Substitutions in a nanobody against a TOBE domain

The target is a TOBE domain-containing protein from Eubacteriales.

Target sequence: MKLSARNKFIGKVTDVTRGAVNGIVKIELSNGQHITSSITLEAIDDLDITVGKEVTAIIKSTSVLIGRGQLTLSARNKLSGTIIDINRGAVNAIVKVELPSNVVISSSITLEAVDELDLTVGTEVTAVVKASEVLIMA

Starting nanobody, numbered sequentially along the chain: QVQLQESGGGLVQPGGSLRLSCAASGSVSSIVNMGWYRQAPGKQRELVAAINSGGSTNYADSVKGRFTISRDNAKNTVYLQMNSLKPEDTAVYYCTALLRGRNFLYWGQGTQVTVSS

Predicted starting complex, target first:
Amino acid sequence: MKLSARNKFIGKVTDVTRGAVNGIVKIELSNGQHITSSITLEAIDDLDITVGKEVTAIIKSTSVLIGRGQLTLSARNKLSGTIIDINRGAVNAIVKVELPSNVVISSSITLEAVDELDLTVGTEVTAVVKASEVLIMA
Amino acid sequence: QVQLQESGGGLVQPGGSLRLSCAASGSVSSIVNMGWYRQAPGKQRELVAAINSGGSTNYADSVKGRFTISRDNAKNTVYLQMNSLKPEDTAVYYCTALLRGRNFLYWGQGTQVTVSS
Repeated sequence: MKLSARNKFIGKVTDVTRGAVNGIVKIELSNGQHITSSITLEAIDDLDITVGKEVTAIIKSTSVLIGRGQLTLSARNKLSGTIIDINRGAVNAIVKVELPSNVVISSSITLEAVDELDLTVGTEVTAVVKASEVLIMA
Repeated sequence: QVQLQESGGGLVQPGGSLRLSCAASGSVSSIVNMGWYRQAPGKQRELVAAINSGGSTNYADSVKGRFTISRDNAKNTVYLQMNSLKPEDTAVYYCTALLRGRNFLYWGQGTQVTVSS
């Protein structure tokens, strides 16, 4: 692994839908949840991404938003879970969210966001990631 | 990889106390978070308490003031001191660990705690 991303999820490609410029790749994780990635057609071809292939979804912690309560966002990836750790740094906090079946996703958000959303360990939240922020390594 | 072994569960009367232990073995130097979950019959599992590598602790509201999580770094062991136990605390208690660089929790086999007269 050459990438410093905090979130690396092994999964299986379940759908590839090719558009004009980009393709939409759906990946089933070990816990049965799906992550959607939007990458170029060139990347799909270069990585030989096909249904059934095992891939790694890579998500920077800074690309993971944390929402609380009822969310009406159009983002492709909304992953419900429970906060299990909040580690406050100088500028940001690292928030770890346990998703169903023991998968953990990390988010780096501002200290202000932690306070404004009243986030504590045990809070039920939604981790939100745009499909364009999901990289695929094959 | 880590292996987690819980101990200390049992039958106790309301108002009583128990101390759960969880010994970690294997890649213990990589542990960044340890915690306790519980699951009562017919209910979803819930986080009870957690402690990170820096010693910061967090508790579910239902157990605050009654339960205390602590760790002994020399023994790679985490403890849950459970005081003023109530019938509602009856559950299987699971120890968990999160390792650096991993995106999933490791779980112990669980230990039964039963609070009943």

Every structure and binding effect described here is a computational prediction, not a measurement.

1. Asn58Ser, in the binder's CDR2, is predicted to make no real difference to affinity. Serine is a shorter polar residue, but neither the variant nor the starting design docks convincingly, so there are no contacts to compare. The starting design stays.

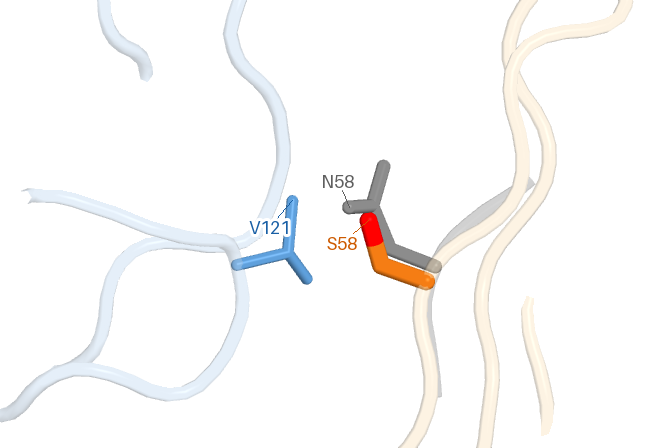
Asn58Ser beside target Val121, with the old side chain gray, the new one orange and target residues blue, as in every close-up. Only one of the repeated predictions is pictured each time, with dashes for its possible hydrogen bonds; the discussion ignores those that don't recur across predictions.

2. With Leu98Asp, in CDR3, predicted binding worsens. A hydrophobic side chain gives way to a carboxylate, which is generally costly to bury. With no reliable complex for either design, that explanation remains a guess. The substitution is dropped.

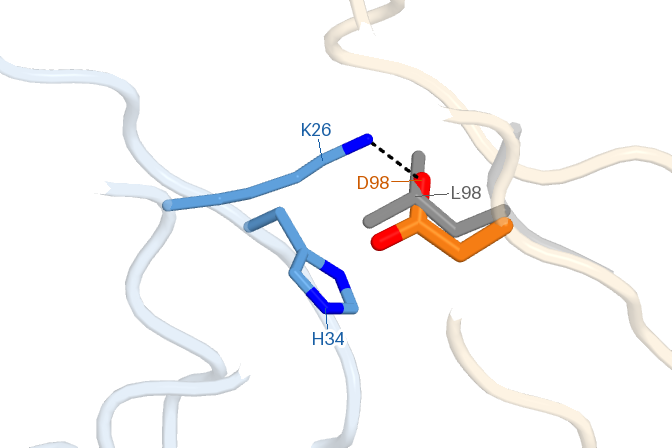
Leu98Asp with target Lys26 and His34, the old binder laid onto the new pose.

3. Asn103Ser, also in CDR3, brings a predicted loss of affinity. Serine has less reach and fewer hydrogen-bonding groups than asparagine, although the docking is again too uncertain to identify a lost partner. Asn103 is kept.

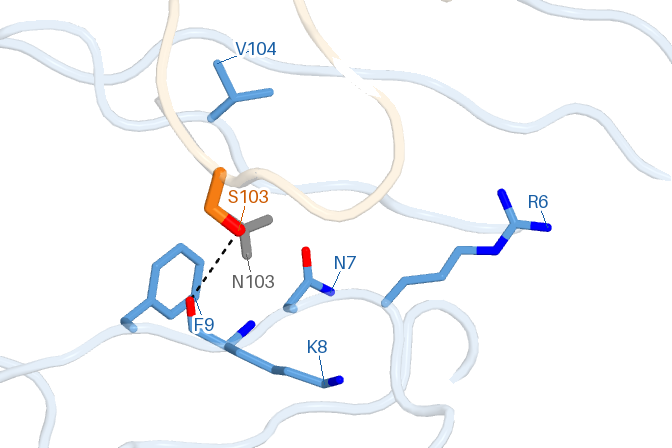
Asn103Ser with target Arg6, Asn7, Lys8, Phe9 and Val104.

4. Val28Ile/Val32Asp/Asn33Leu, all in CDR1, greatly strengthens predicted binding. A well-defined complex now appears. Binder Asp32 lies against target Lys96, and binder Leu33 rests on target Ile84 and Asp85, while Ile28 makes no lasting contact. An acid beside a lysine and a leucine against an isoleucine are both plausible matches, but the trial cannot divide the credit among the three substitutions. This becomes the best design so far.

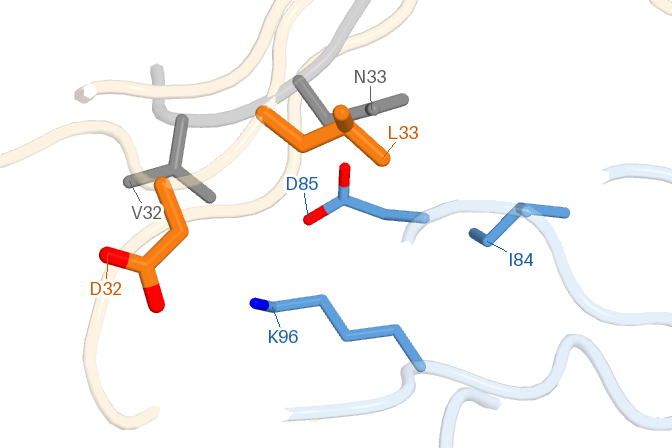
Asn33Leu and Val32Asp with target Ile84, Asp85 and Lys96.

5. Asp32Val/Leu33Asp/Leu105Arg is predicted to be a severe impairment. The variant has no dependable binding mode. It removes the acid beside target Lys96 and puts one near target Asp85, where repulsion is likely. It also replaces CDR3 Leu105, which touches target Ile84, Glu98 and Val104 and forms a backbone-to-backbone hydrogen bond with target Asn102. Any of these could contribute, and none is kept.

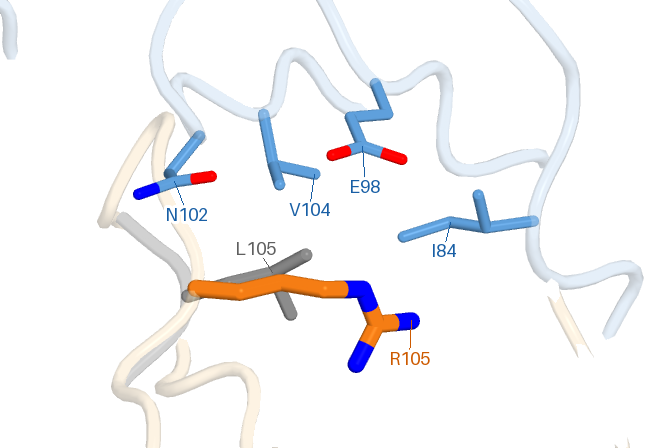
Leu105Arg with target Ile84, Glu98, Asn102 and Val104, the variant laid onto the earlier design's pose.

6. Carrying Leu33Ile/Asn52Pro, the nanobody is expected to bind far more weakly than the best design so far. It no longer settles on the target. CDR2 Asn52 had hydrogen-bonded to target Asp85, which proline cannot do, and isoleucine branches closer to the backbone than leucine, perhaps altering the fit against target Ile84. The two effects cannot be separated, and both substitutions are discarded.

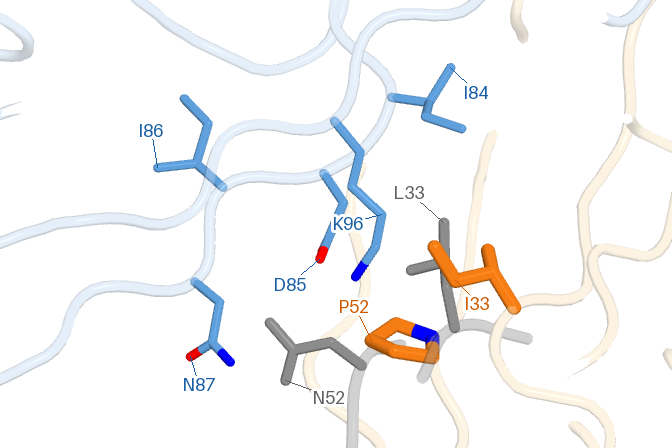
Leu33Ile/Asn52Pro with target Ile84, Asp85, Ile86, Asn87 and Lys96.

7. For Leu33Pro/Leu98Val/Leu105Arg, the prediction is no real change in affinity. Binder Pro33 keeps contact with target Asp85 but not Ile84, and Val98 keeps target Val104 but not Lys96. Arg105 forms a salt bridge with target Glu98 and preserves the backbone bond to Asn102.

Elsewhere, binder Asp32 leaves target Lys96, hydrogen-bonding to Asn87 but approaching the like-charged Asp85, and binder Asn52 gains a bond to the backbone of target Ile86. Binder Tyr37 loses its hydrogen bond to target Glu98, and Trp107 its packing on target Asn102. Gains and losses appear to cancel, and the best design so far stands.

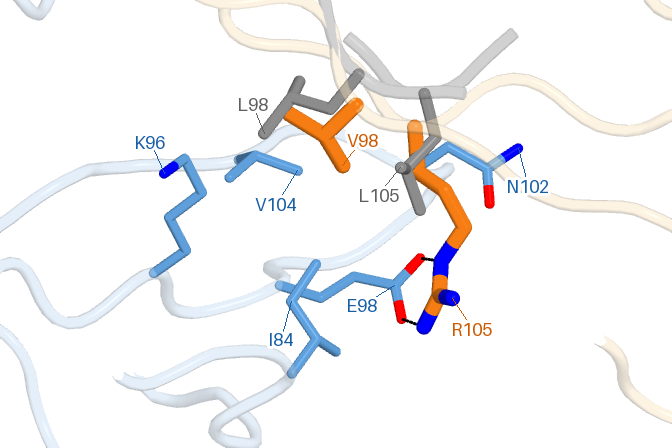
Leu105Arg and Leu98Val with target Ile84, Lys96, Glu98, Asn102 and Val104.

8. With Leu98Trp/Leu105Ser, modelled binding worsens sharply. No credible complex remains. Both binder leucines had touched target Val104, with Leu98 also meeting Lys96. Tryptophan may be too bulky for that space, while serine may be too small to cover target Ile84. Neither is carried forward.

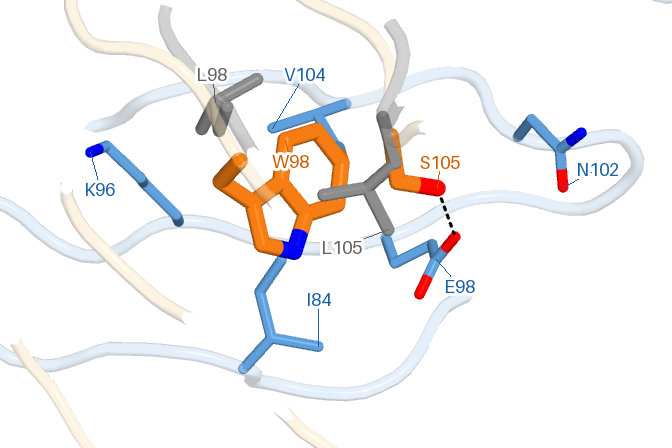
Leu98Trp/Leu105Ser with target Ile84, Lys96, Glu98, Asn102 and Val104.

9. Phe104Gln/Leu105Ser points to a large loss of predicted affinity. The docking again becomes unreliable. Binder Phe104 had only grazed target Asn102, Val103 and Val104, whereas Leu105 had made firmer contact. Ser105 has now appeared in two much weaker variants, which makes it a suspect, though it is never tested alone. The pair is dropped.

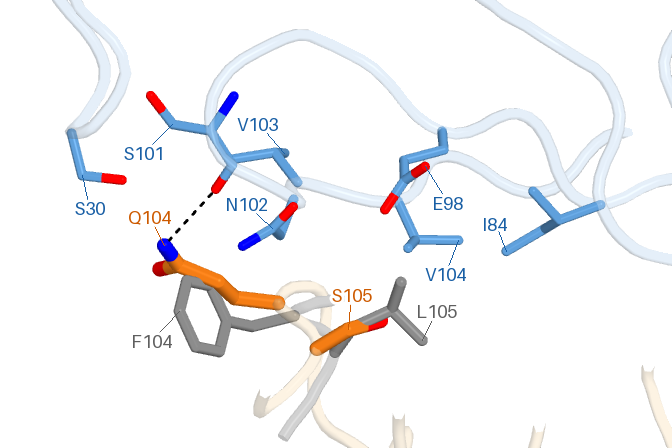
Phe104Gln/Leu105Ser with target Ser30, Ile84, Glu98, Ser101, Asn102, Val103 and Val104.

10. Asp32Glu leaves predicted binding essentially unchanged. The longer acid still lies against target Lys96 and now forms salt bridges with both Lys96 and Arg6. Binder Arg45 also gains a salt bridge to target Glu98 and a hydrogen bond to Asn102. These additions bring no evident benefit, possibly because exposed ion pairs barely repay the cost of shedding water. Asp32 stays.

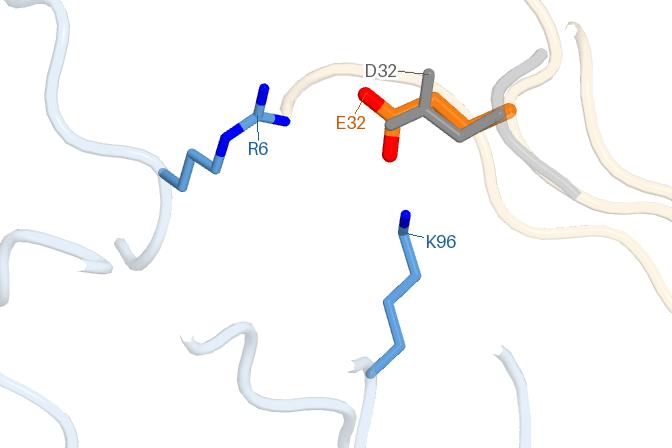
Asp32Glu with target Arg6 and Lys96.

11. Leu33Gly/Asn52Thr is a major impairment in the model. The complex loses its definition. Glycine offers no side chain to target Ile84, and threonine may be too short to reproduce the bond from Asn52 to target Asp85. As in trial 6, both binder residues touching that aspartate change together, so neither can be singled out. The originals are retained.

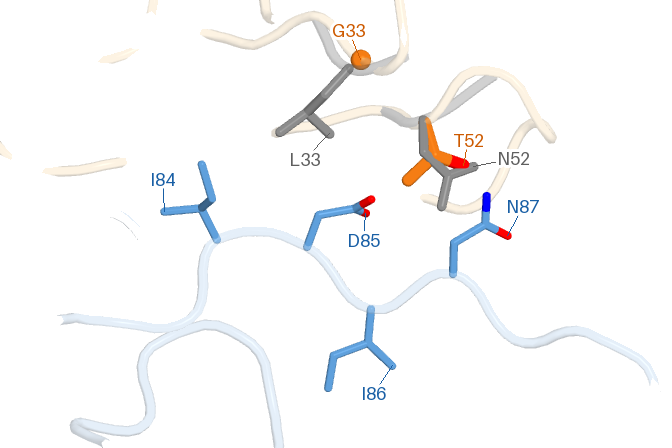
Leu33Gly/Asn52Thr with target Ile84, Asp85, Ile86 and Asn87, the variant laid onto the earlier design's pose.

12. Carrying Leu33Asn/Leu98Val/Leu105Phe, the nanobody is predicted to be much weaker than the best design so far. Its placement is uncertain. Both leucines that met target Ile84 are replaced, one by a polar amide and the other by a rigid ring, which may spoil the packing there. Val98 was tolerated in trial 7, so it is the least likely cause. The set is rejected.

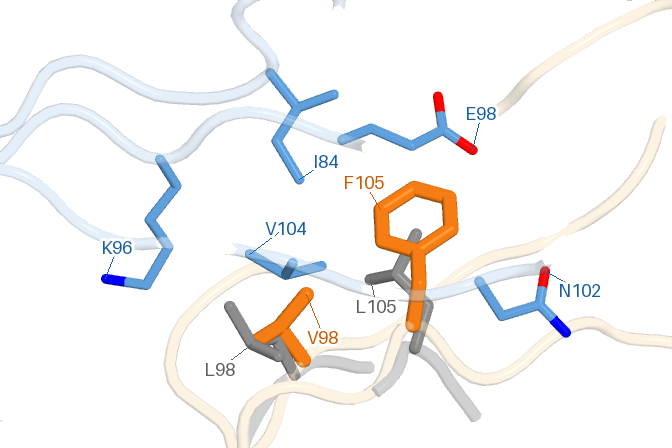
Leu105Phe and Leu98Val with target Ile84, Lys96, Glu98, Asn102 and Val104.

13. For Ser30Gly/Gly54Ser, the prediction is a gain in affinity. Binder position 30, in CDR1, has no persistent target contact before or after. In CDR2, Gly54 had none either, but the serine hydrogen-bonds to target Asn87. Binder Asp32 gains a salt bridge with target Lys96, while Leu105 loses contact with target Val104. The new serine bond is an attractive explanation, although Gly30 could also help by letting CDR1 adjust. Both enter the best design so far.

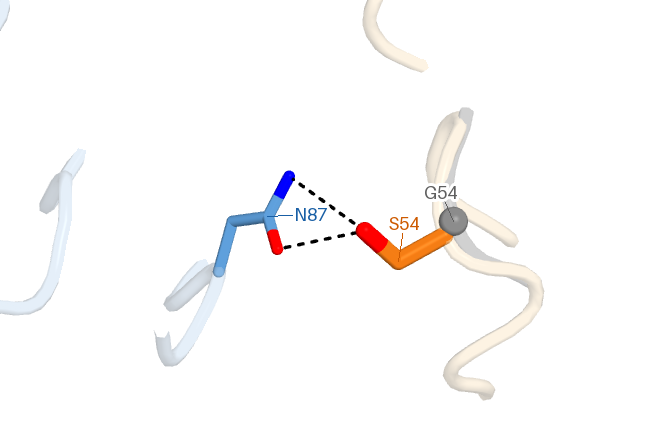
Gly54Ser with target Asn87.

14. With Leu98Val alone, predicted binding improves greatly. The smaller side chain still meets target Lys96 but no longer touches Val104. Binder Tyr37 loses its hydrogen bond to target Glu98, and Trp107 its packing on target Asn102. These losses do not explain the gain. Valine may ease crowding or favor an extended backbone at the base of CDR3. It is carried forward.

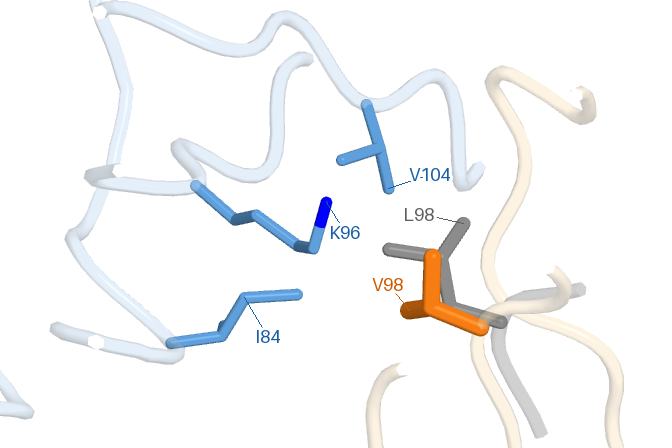
Leu98Val with target Ile84, Lys96 and Val104.

15. Leu33Thr/Phe104Ile signals a large drop in predicted affinity. Binder Thr33 hydrogen-bonds to target Asp85 but gives up Ile84, and binder Asn52 loses its packing on Asp85. Where Phe104 rested on target Asn102, isoleucine only brushes Asn102 and Val104. Binder Leu105 gains contact with target Glu98. The new interactions seem unable to make up for looser packing, and neither substitution is kept.

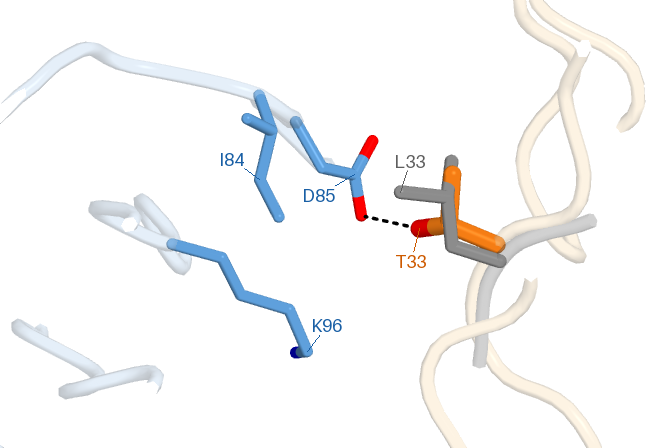
Leu33Thr with target Ile84, Asp85 and Lys96.

The best design overall comes from trial 14 and carries Val28Ile/Ser30Gly/Val32Asp/Asn33Leu/Gly54Ser/Leu98Val. It has a confidently modelled interface and is predicted to bind far better than the start.

Final sequence: QVQLQESGGGLVQPGGSLRLSCAASGSISGIDLMGWYRQAPGKQRELVAAINSSGSTNYADSVKGRFTISRDNAKNTVYLQMNSLKPEDTAVYYCTAVLRGRNFLYWGQGTQVTVSS

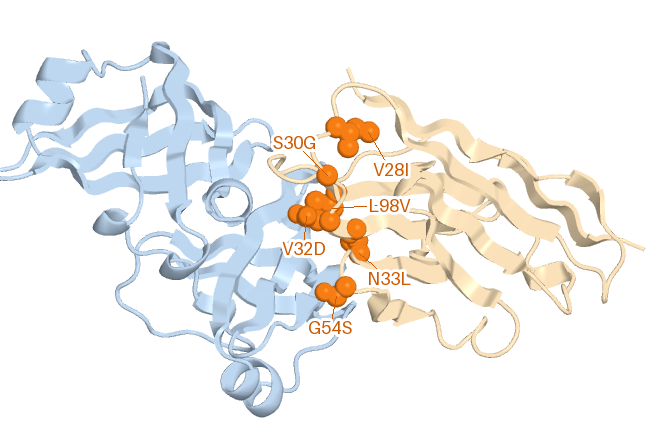
The whole final complex, with the target pale blue, the binder pale orange and side chains that differ from the start as orange spheres.

The predictions favor a binder that fits closely against the target's strands. Target Lys96 is best met by an acid at binder position 32, either aspartate or glutamate, and a compact hydrophobic residue at 98, where valine outperforms leucine. Leu33 covers target Ile84 and Asp85. Small polar CDR2 residues supply hydrogen bonds: Asn52 to target Asp85 and the Ile86 backbone, and Ser53 and Ser54 to target Asn87. Binder Asn58 touches target Val121.

In CDR3, the predictions favor Asn103, which hydrogen-bonds to target Asn7 and the backbones of Lys8 and Val104, and lies against Phe9. Target Asn102 is held by packing from binder Phe104, a backbone bond from Leu105 and a hydrogen bond from framework Trp107.

The substitutions to avoid on single-change evidence are Asp98 and Ser103, both tested only in the starting design. Combined changes also argue, less directly, against polar residues or glycine at 33, tryptophan at 98, serine or phenylalanine at 105, and replacing Asn52 or Phe104. Extra salt bridges do not by themselves ensure stronger predicted binding.